# A nanobody against a MarR family regulator

Our target is a DNA-binding MarR family transcriptional regulator from *Pseudorhizobium flavum*. The site spans several helices and their neighbouring loops, offering both nonpolar side chains and exposed backbone.

Here is the target: MPDDVRISGPVMLVLSALGATRNGICGNEILLTTGLDSGSLDPVLTQLERDGWVESDWEDIDPSELERPKRRLYALSDLGRSKTEQLLANLFQFAG

And here is the starting nanobody: EVQLVESGGGLVQAGGSLRLSCVASGISSSLEIVAWYRQPPGNERDWVATINNGRTNYADSVKGRFTVSRDNAKNTLYLQMNSLEPEDTATYYCWDIIIMIWGQGTLVTVSS

A model of the two together, with the target as the first chain:
């Protein structure tokens, strides 16, 4: 069952989007992938990062080469990926 | 169990078109929210498009060229790909966002 992460529809969508790739992805891509609005996304990312399931860092790009601000990139940590797999196994076991 | 099967991939010349299909089968069909991803040779999977209750979103790189649609009667999702470019070469996967499963993938090769 879930540990200290509250599992909700928005949380599952964010875990799904982050779980689909090993690349860091920005918040806007998460919104577009999941259909969530920004008001729903920010609390979820904050919670997941606080609990160690998500990691984030700024793009490692030379700012002089960009004509735009650096973006914050998010990815599942090893813990988050493992917990997500465990959550899905437990959750669908009970769905029947 | 649920299984996703992609099809429709193949070799096509630049500027051409292909239509990919994603069919769900198994005990329960869960094509409620589905995304298409692609994995170019030697690279990570990149998001392409999502459909959620008729609402669609597209990555900038494919917007205006690719269209996702759903045939509810056939429980099938389509990815119509037009004006294909060599950079679109990849294995294309459908991803059921809710149950987090992949299909086997279908290879699209776009020659210049």
């Amino acid at each position: 069952m879930p540990d200290d992460v509250r599992i909700s529809g928005p949380v599952m969508l964010v875990l799904s989007a982050l779980g689909a790739t090993r690349n860091g992805i920005c918040g806007n891509e998460i919104l577009l992938t999941t259909g969530l609005d920004s008001g729903s996304l920010d609390p979820v990312l904050t919670q997941l990062e606080r609990d160690g399931w998500v990691e984030s860092d700024w793009e490692d790009i030379d700012p002089s080469e960009l004509e735009r601000p650096k973006r914050r990139l998010y990815a599942l940590s090893d813990l988050g990926r493992s917990k997500t797999e465990q959550l899905l196994a437990n959750l669908f076991q009970f769905a029947g | 169990e649920v299984q996703l099967v992609e099809s429709g991939g193949g070799l096509v010349q630049a500027g051409g078109s292909l239509r990919l299909s994603c069919v769900a089968s198994g005990i329960s069909s869960s094509l409620e929210i589905v995304a298409w991803y692609r994995q170019p040779p030697g690279n990570e999977r990149d998001w392409v498009a999502t459909i959620n209750n008729g609402r669609t979103n597209y990555a900038d790189s494919v917007k205006g060229r690719f269209t996702v649609s759903r045939d509810n009667a056939k429980n099938t999702l389509y990815l119509q790909m037009n004006s294909l470019e060599p950079e679109d070469t990849a294995t294309y996967y459908c991803w059921d966002i809710i149950i987090m499963i992949w299909g086997q993938g279908t290879l699209v090769t776009v020659s210049s």

Numbering runs sequentially along each chain, not by an antibody scheme. However plausible they look, all the structures and binding effects here are computed, not measured. Each trial changes the current lead, the best design so far.

## The binding loops

Trial 1 makes p.Ile33His in CDR1 and p.Asn52Ser in CDR2. The old residues only graze target Leu13 and Thr34, respectively. So here's the deal with this variant: it is predicted to bind better, and it becomes the current lead. His33 still grazes Leu13, while Ser52 hydrogen-bonds to the Thr34 backbone. That bond may outweigh lost framework contacts with target Thr21 and Glu29, though we can't credit either change alone.

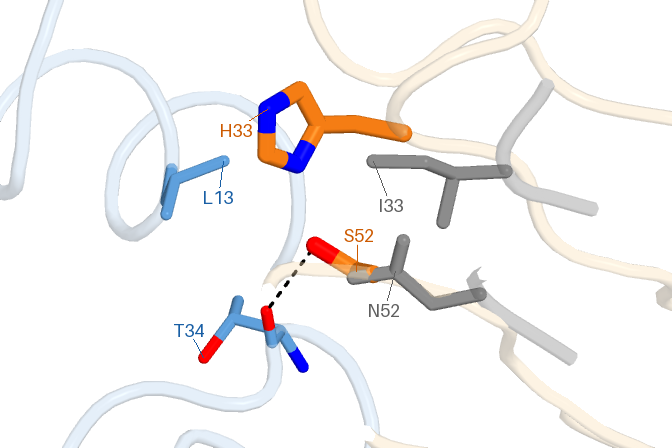
Here are p.Asn52Ser and p.Ile33His, with old side chains gray, new ones orange, and target Leu13 and Thr34 blue. Here and below, any dashes link polar atoms that lie close in one sampled model; only those that persist from model to model count as bonds in the text.

Trial 2 makes p.Ile98Val and p.Ile101Leu in CDR3. Ile98 brushes target Met12 and Leu13; Ile101 has no lasting contact. After these changes, the modelled binder holds on more loosely than the current lead. Val98 brushes target Met12 and Leu88, and Leu101 stays unengaged. Such faint contacts don't explain the loss.

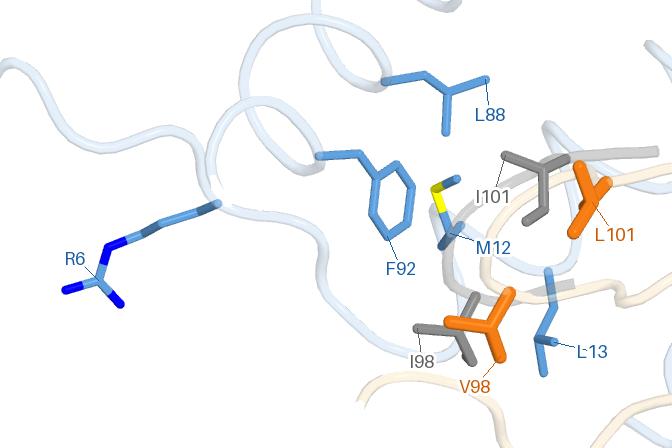
We see p.Ile98Val and p.Ile101Leu with target Met12, Leu13 and Leu88.

Trial 3 pairs p.Asn57Ser with p.Ile99Thr. Asn57, in CDR2, rests against target Leu32 and hydrogen-bonds to its backbone; Ile99, in CDR3, skims target Leu88 and Phe92. In this variant, the predicted interaction is greatly weakened. No reliable bound arrangement emerges, so we can only suspect that serine is too short or threonine too polar.

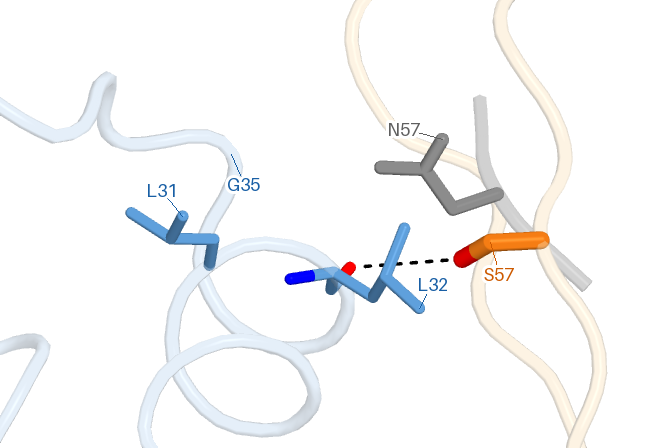
This is p.Asn57Ser with target Leu31, Leu32 and Gly35.

Trial 4 makes p.Ile101Trp, replacing that unengaged CDR3 isoleucine. Here's the deal: predicted binding is worse. Tryptophan finds no steady partner either, so the contacts leave the cause open.

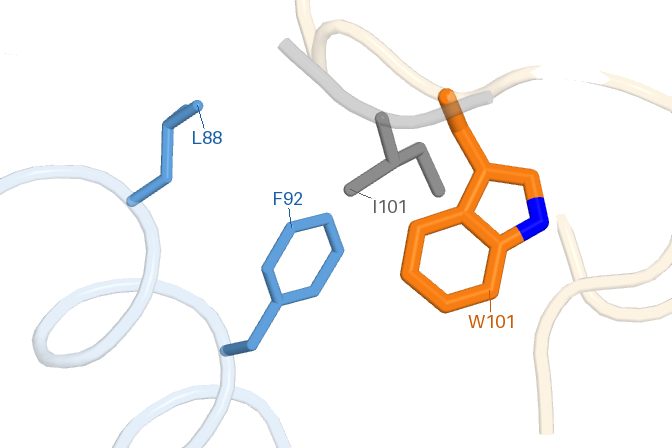
Here p.Ile101Trp appears with target Leu88 and Phe92.

Trial 5 combines p.Asn57Lys with p.Ile97Pro. Asn57 holds target Leu32, while Ile97, in CDR3, lies against target Leu13 and Ser16 and bonds to Ser16 through its own backbone. After these changes, the binder is expected to hold on far more loosely. The complex can't be placed with confidence. Proline restricts the backbone and lacks an amide hydrogen, which could disrupt the Ser16 bond, but losing Asn57 may matter too.

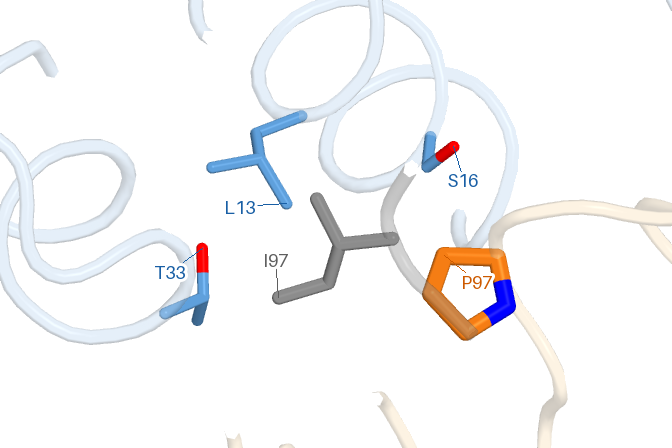
We see p.Ile97Pro with target Leu13, Ser16 and Thr33.

## CDR3 and the nonpolar helical patch

Trial 6 makes p.Asn53Asp and p.Met100Phe. Asn53, in CDR2, lightly touches target Leu13 and Thr34 through Leu36. Met100, in CDR3, nestles among target Met12, Leu15, Ser16, Thr84 and Leu88. In this variant, the computed interaction is weakened. Asp53 has no stable contact, and Phe100 keeps the patch except for Thr84. A rigid ring may fit less well than flexible methionine, or the new charge may be unwelcome.

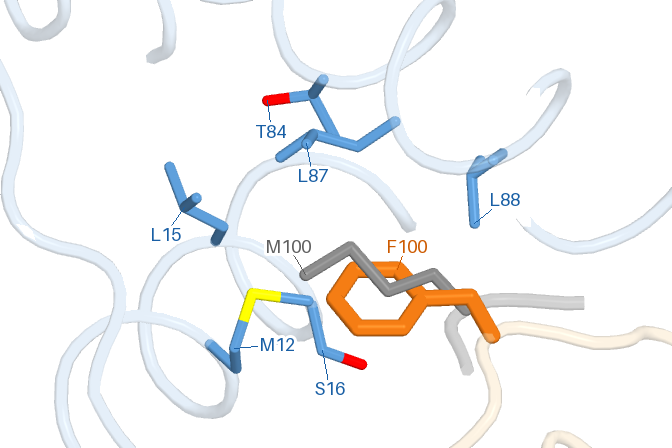
This is p.Met100Phe with target Met12, Leu15, Ser16, Thr84 and Leu88.

Trial 7 is p.Ile98Thr alone, where isoleucine brushes target Met12 and Leu13. So here's the deal: it is predicted to bind worse, despite added contacts from binder His33 and Asn53. Thr98 grazes only Met12. Together with the valine result, this suggests that a larger nonpolar side chain suits this edge.

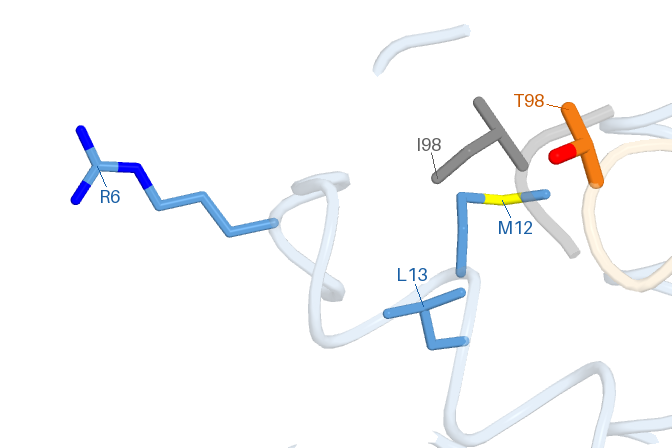
Here p.Ile98Thr appears with target Arg6, Met12 and Leu13.

Trial 8 makes p.Ser52Asn and p.Met100Tyr. Ser52 bonds to the target's Thr34 backbone, and Met100 fills the helical patch. After these changes, the modelled grip is far looser. The binder shifts: Asn52 bonds to the target's Thr33 backbone, Tyr100 lies on target Leu88 and Phe92, and binder Thr50 and Trp95 lose their hydrogen bonds. Perhaps the bulky, polar-tipped ring can't occupy methionine's place, though the reversal at 52 may contribute.

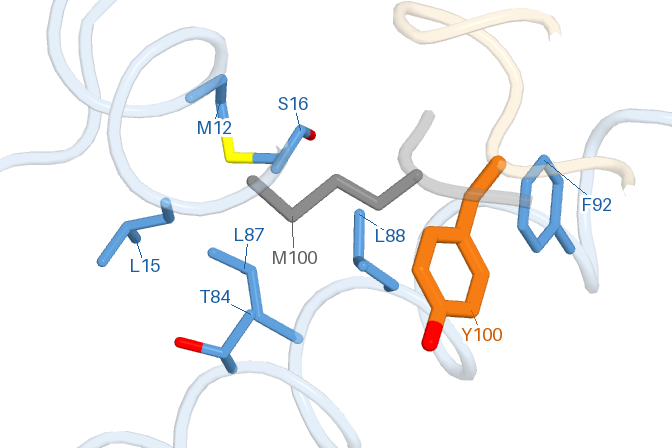
We see p.Met100Tyr with target Met12, Leu15, Leu88 and Phe92.

## CDR2 and the exposed backbone

Trial 9 combines p.Ser52Arg with p.Ile98Thr, replacing the residues that bond to target Thr34 and brush target Met12 and Leu13. In this variant, the predicted interaction is weakened. Arg52 bonds to the target's Gly35 backbone, Thr98 loses contact, and the binder shifts, breaking the hydrogen bonds of its Thr50 and Asn57. Arginine may be too long, but remember that p.Ile98Thr is unfavorable by itself.

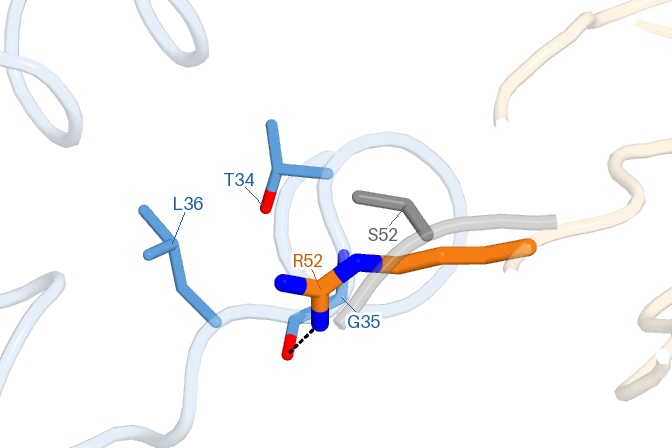
This is p.Ser52Arg with target Thr34, Gly35 and Leu36.

Trial 10 makes p.Ser52His and p.Met100Phe, again at the Thr34 bond and the helical patch. The deal here is that computed binding is worse. His52 leans on target Gly35 without a hydrogen bond, and binder Thr50 loses its bond too. Phe100 trades target Leu15 and Thr84 for Leu91 and Phe92. Either the missing bonds or the altered packing could be responsible.

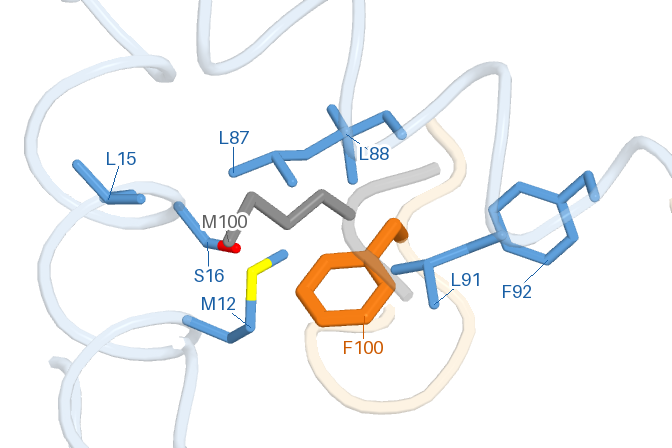
Here p.Met100Phe appears with target Met12, Ser16, Leu88, Leu91 and Phe92.

Trial 11 is p.Thr50Ser in CDR2. Thr50 sits against target Thr33 and hydrogen-bonds to its backbone. After this change, the binder is predicted to hold on more tightly, so we carry it forward. Ser50 keeps those contacts and adds a bond to the target's Leu32 backbone, while the framework gains contacts with target Thr21, Arg22 and Glu29. Dropping a methyl group probably gives the hydroxyl more freedom to meet the backbone.

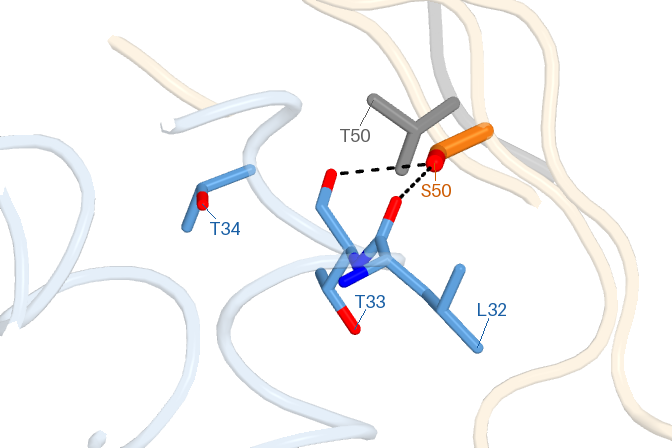
We see p.Thr50Ser with target Leu32, Thr33 and Thr34.

Trial 12 makes p.Asn53His and p.Arg55Lys in CDR2. Both old residues rest on target Gly35, and Arg55 bonds to the backbone of Gly35 and Leu36. In this variant, the modelled interaction is weakened. His53 adds contact with target Leu13, but Lys55 loses the Leu36 bond. Lysine may bridge backbone groups less well than arginine's broad tip, although histidine's effect can't be separated out.

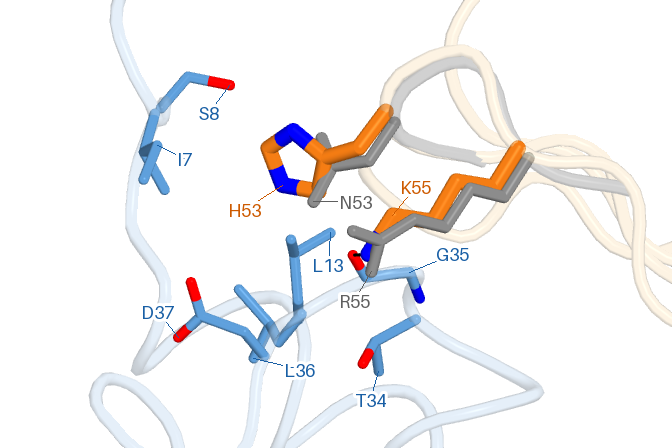
These are p.Asn53His and p.Arg55Lys with target Leu13, Gly35 and Leu36.

## Around target Ser16 and Phe92

Trial 13 combines p.His33Ser with p.Ile99Leu. His33 grazes target Leu13, and Ile99 now rests on target Phe92. So here's the deal: predicted binding is better, and both changes join the current lead. The new residues keep the same partners. Binder Asn53 gains packing against target Leu13 and a bond to the Gly35 backbone, while framework contacts with target Thr21 and Arg22 drop away. The benefit may be indirect, and could come from either change.

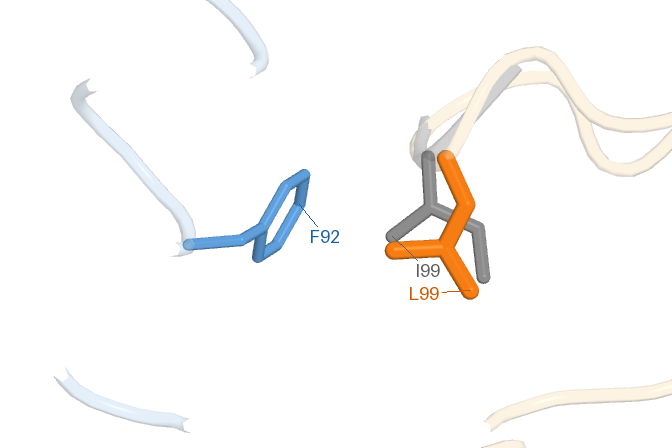
Here p.Ile99Leu appears with target Phe92.

Trial 14 is p.Trp95Lys in CDR3. Trp95 covers target Ser16 and Ala20 and hydrogen-bonds to Ser16. After this change, the expected hold is far looser. Lys95 bonds to both the side chain and backbone of Ser16, but the packing is gone, and binder Asn53 leaves target Leu13. Hydrogen bonds apparently can't replace a broad ring over these small residues, and burying a charge may add a cost.

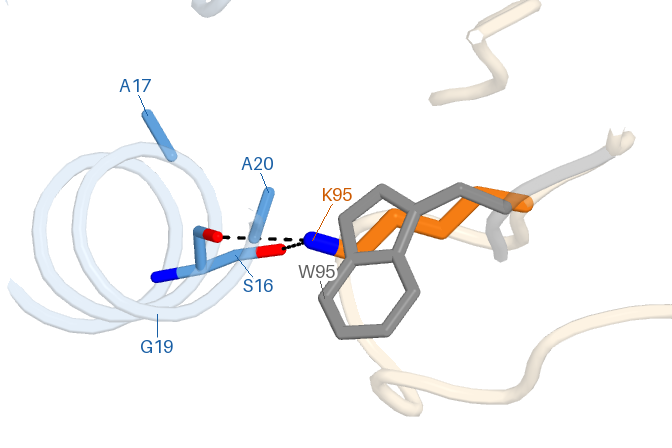
We see p.Trp95Lys with target Ser16, Ala17, Gly19 and Ala20.

Trial 15 is p.Ile97Leu. In the current lead, Ile97 bonds through its backbone to target Ser16. In this variant, the predicted interaction is preserved at about the same strength, and the lead stays as it is. Leu97 keeps the bond and adds packing against target Leu13, Ser16, Thr33 and Thr34. Binder Asn53 loses its Leu13 contact, which may offset the gain.

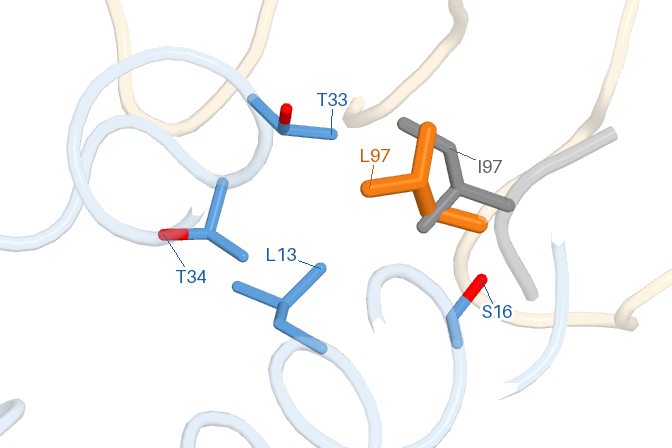
This is p.Ile97Leu with target Leu13, Ser16, Thr33 and Thr34.

Trial 16 makes p.Ser52Gly and p.Leu99Thr. Ser52 touches target Thr34 and bonds to its backbone; Leu99 rests on target Phe92. Here's the deal with this pair: predicted binding is far worse. Gly52 has no lasting contact, and binder Asn53 and Arg55 lose some packing, while Thr99 still meets Phe92. Removing the serine may loosen CDR2, and polar threonine may suit an aromatic partner poorly.

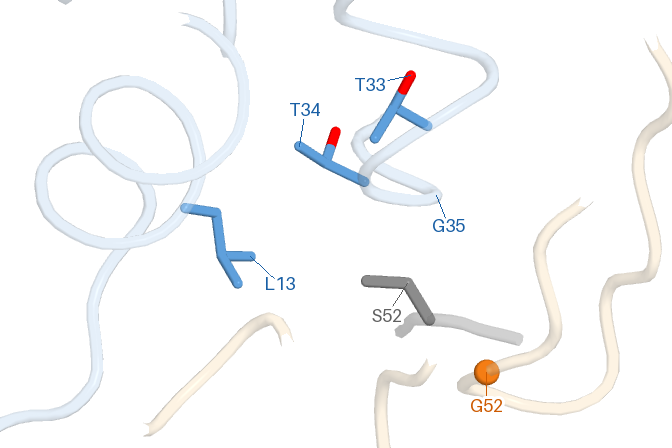
Here p.Ser52Gly appears with target Leu13, Thr33, Thr34 and Gly35.

## The whole interface

The best design overall comes from trial 13 and is predicted to bind far better than the start. It carries p.Ile33Ser, p.Thr50Ser, p.Asn52Ser and p.Ile99Leu.

Here is its sequence: EVQLVESGGGLVQAGGSLRLSCVASGISSSLESVAWYRQPPGNERDWVASISNGRTNYADSVKGRFTVSRDNAKNTLYLQMNSLEPEDTATYYCWDIILMIWGQGTLVTVSS

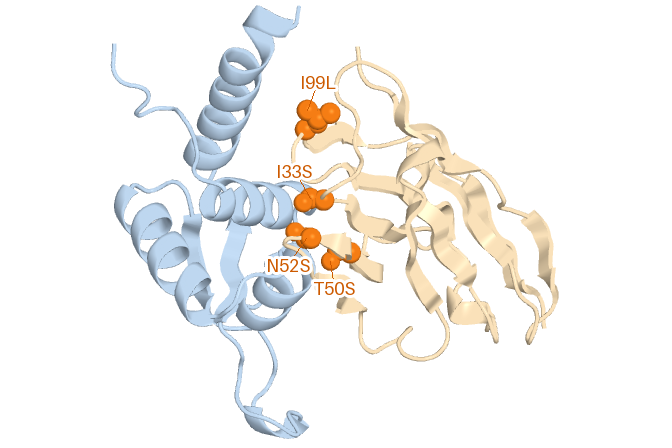
The final complex shows the target in pale blue and the binder in pale orange, with side chains that differ from the start as orange spheres.

So what does this target want? Along its backbone from Leu32 to Gly35, the predictions favor small hydroxyl side chains at binder positions 50 and 52, supported by hydrogen bonds from Asn53, Arg55 and Asn57. Of these, only position 50 is tested alone.

On the helices, they favor nonpolar cover: binder Trp95 over target Ser16 and Ala20, flexible Met100 in the patch around target Met12 and Leu88, and Leu99 against target Phe92. Binder position 97 accepts isoleucine or leucine, keeping its backbone bond. Framework Tyr37, Trp47 and Trp102 add aromatic packing, though they go untested.

The predictions argue against lysine at 95, threonine at 98 and tryptophan at 101, even though the last two positions make little or no contact. With less certainty, because the changes come in pairs, they also disfavor replacing Ser52 or Asn57, proline at 97, threonine at 99 and aromatic rings at 100.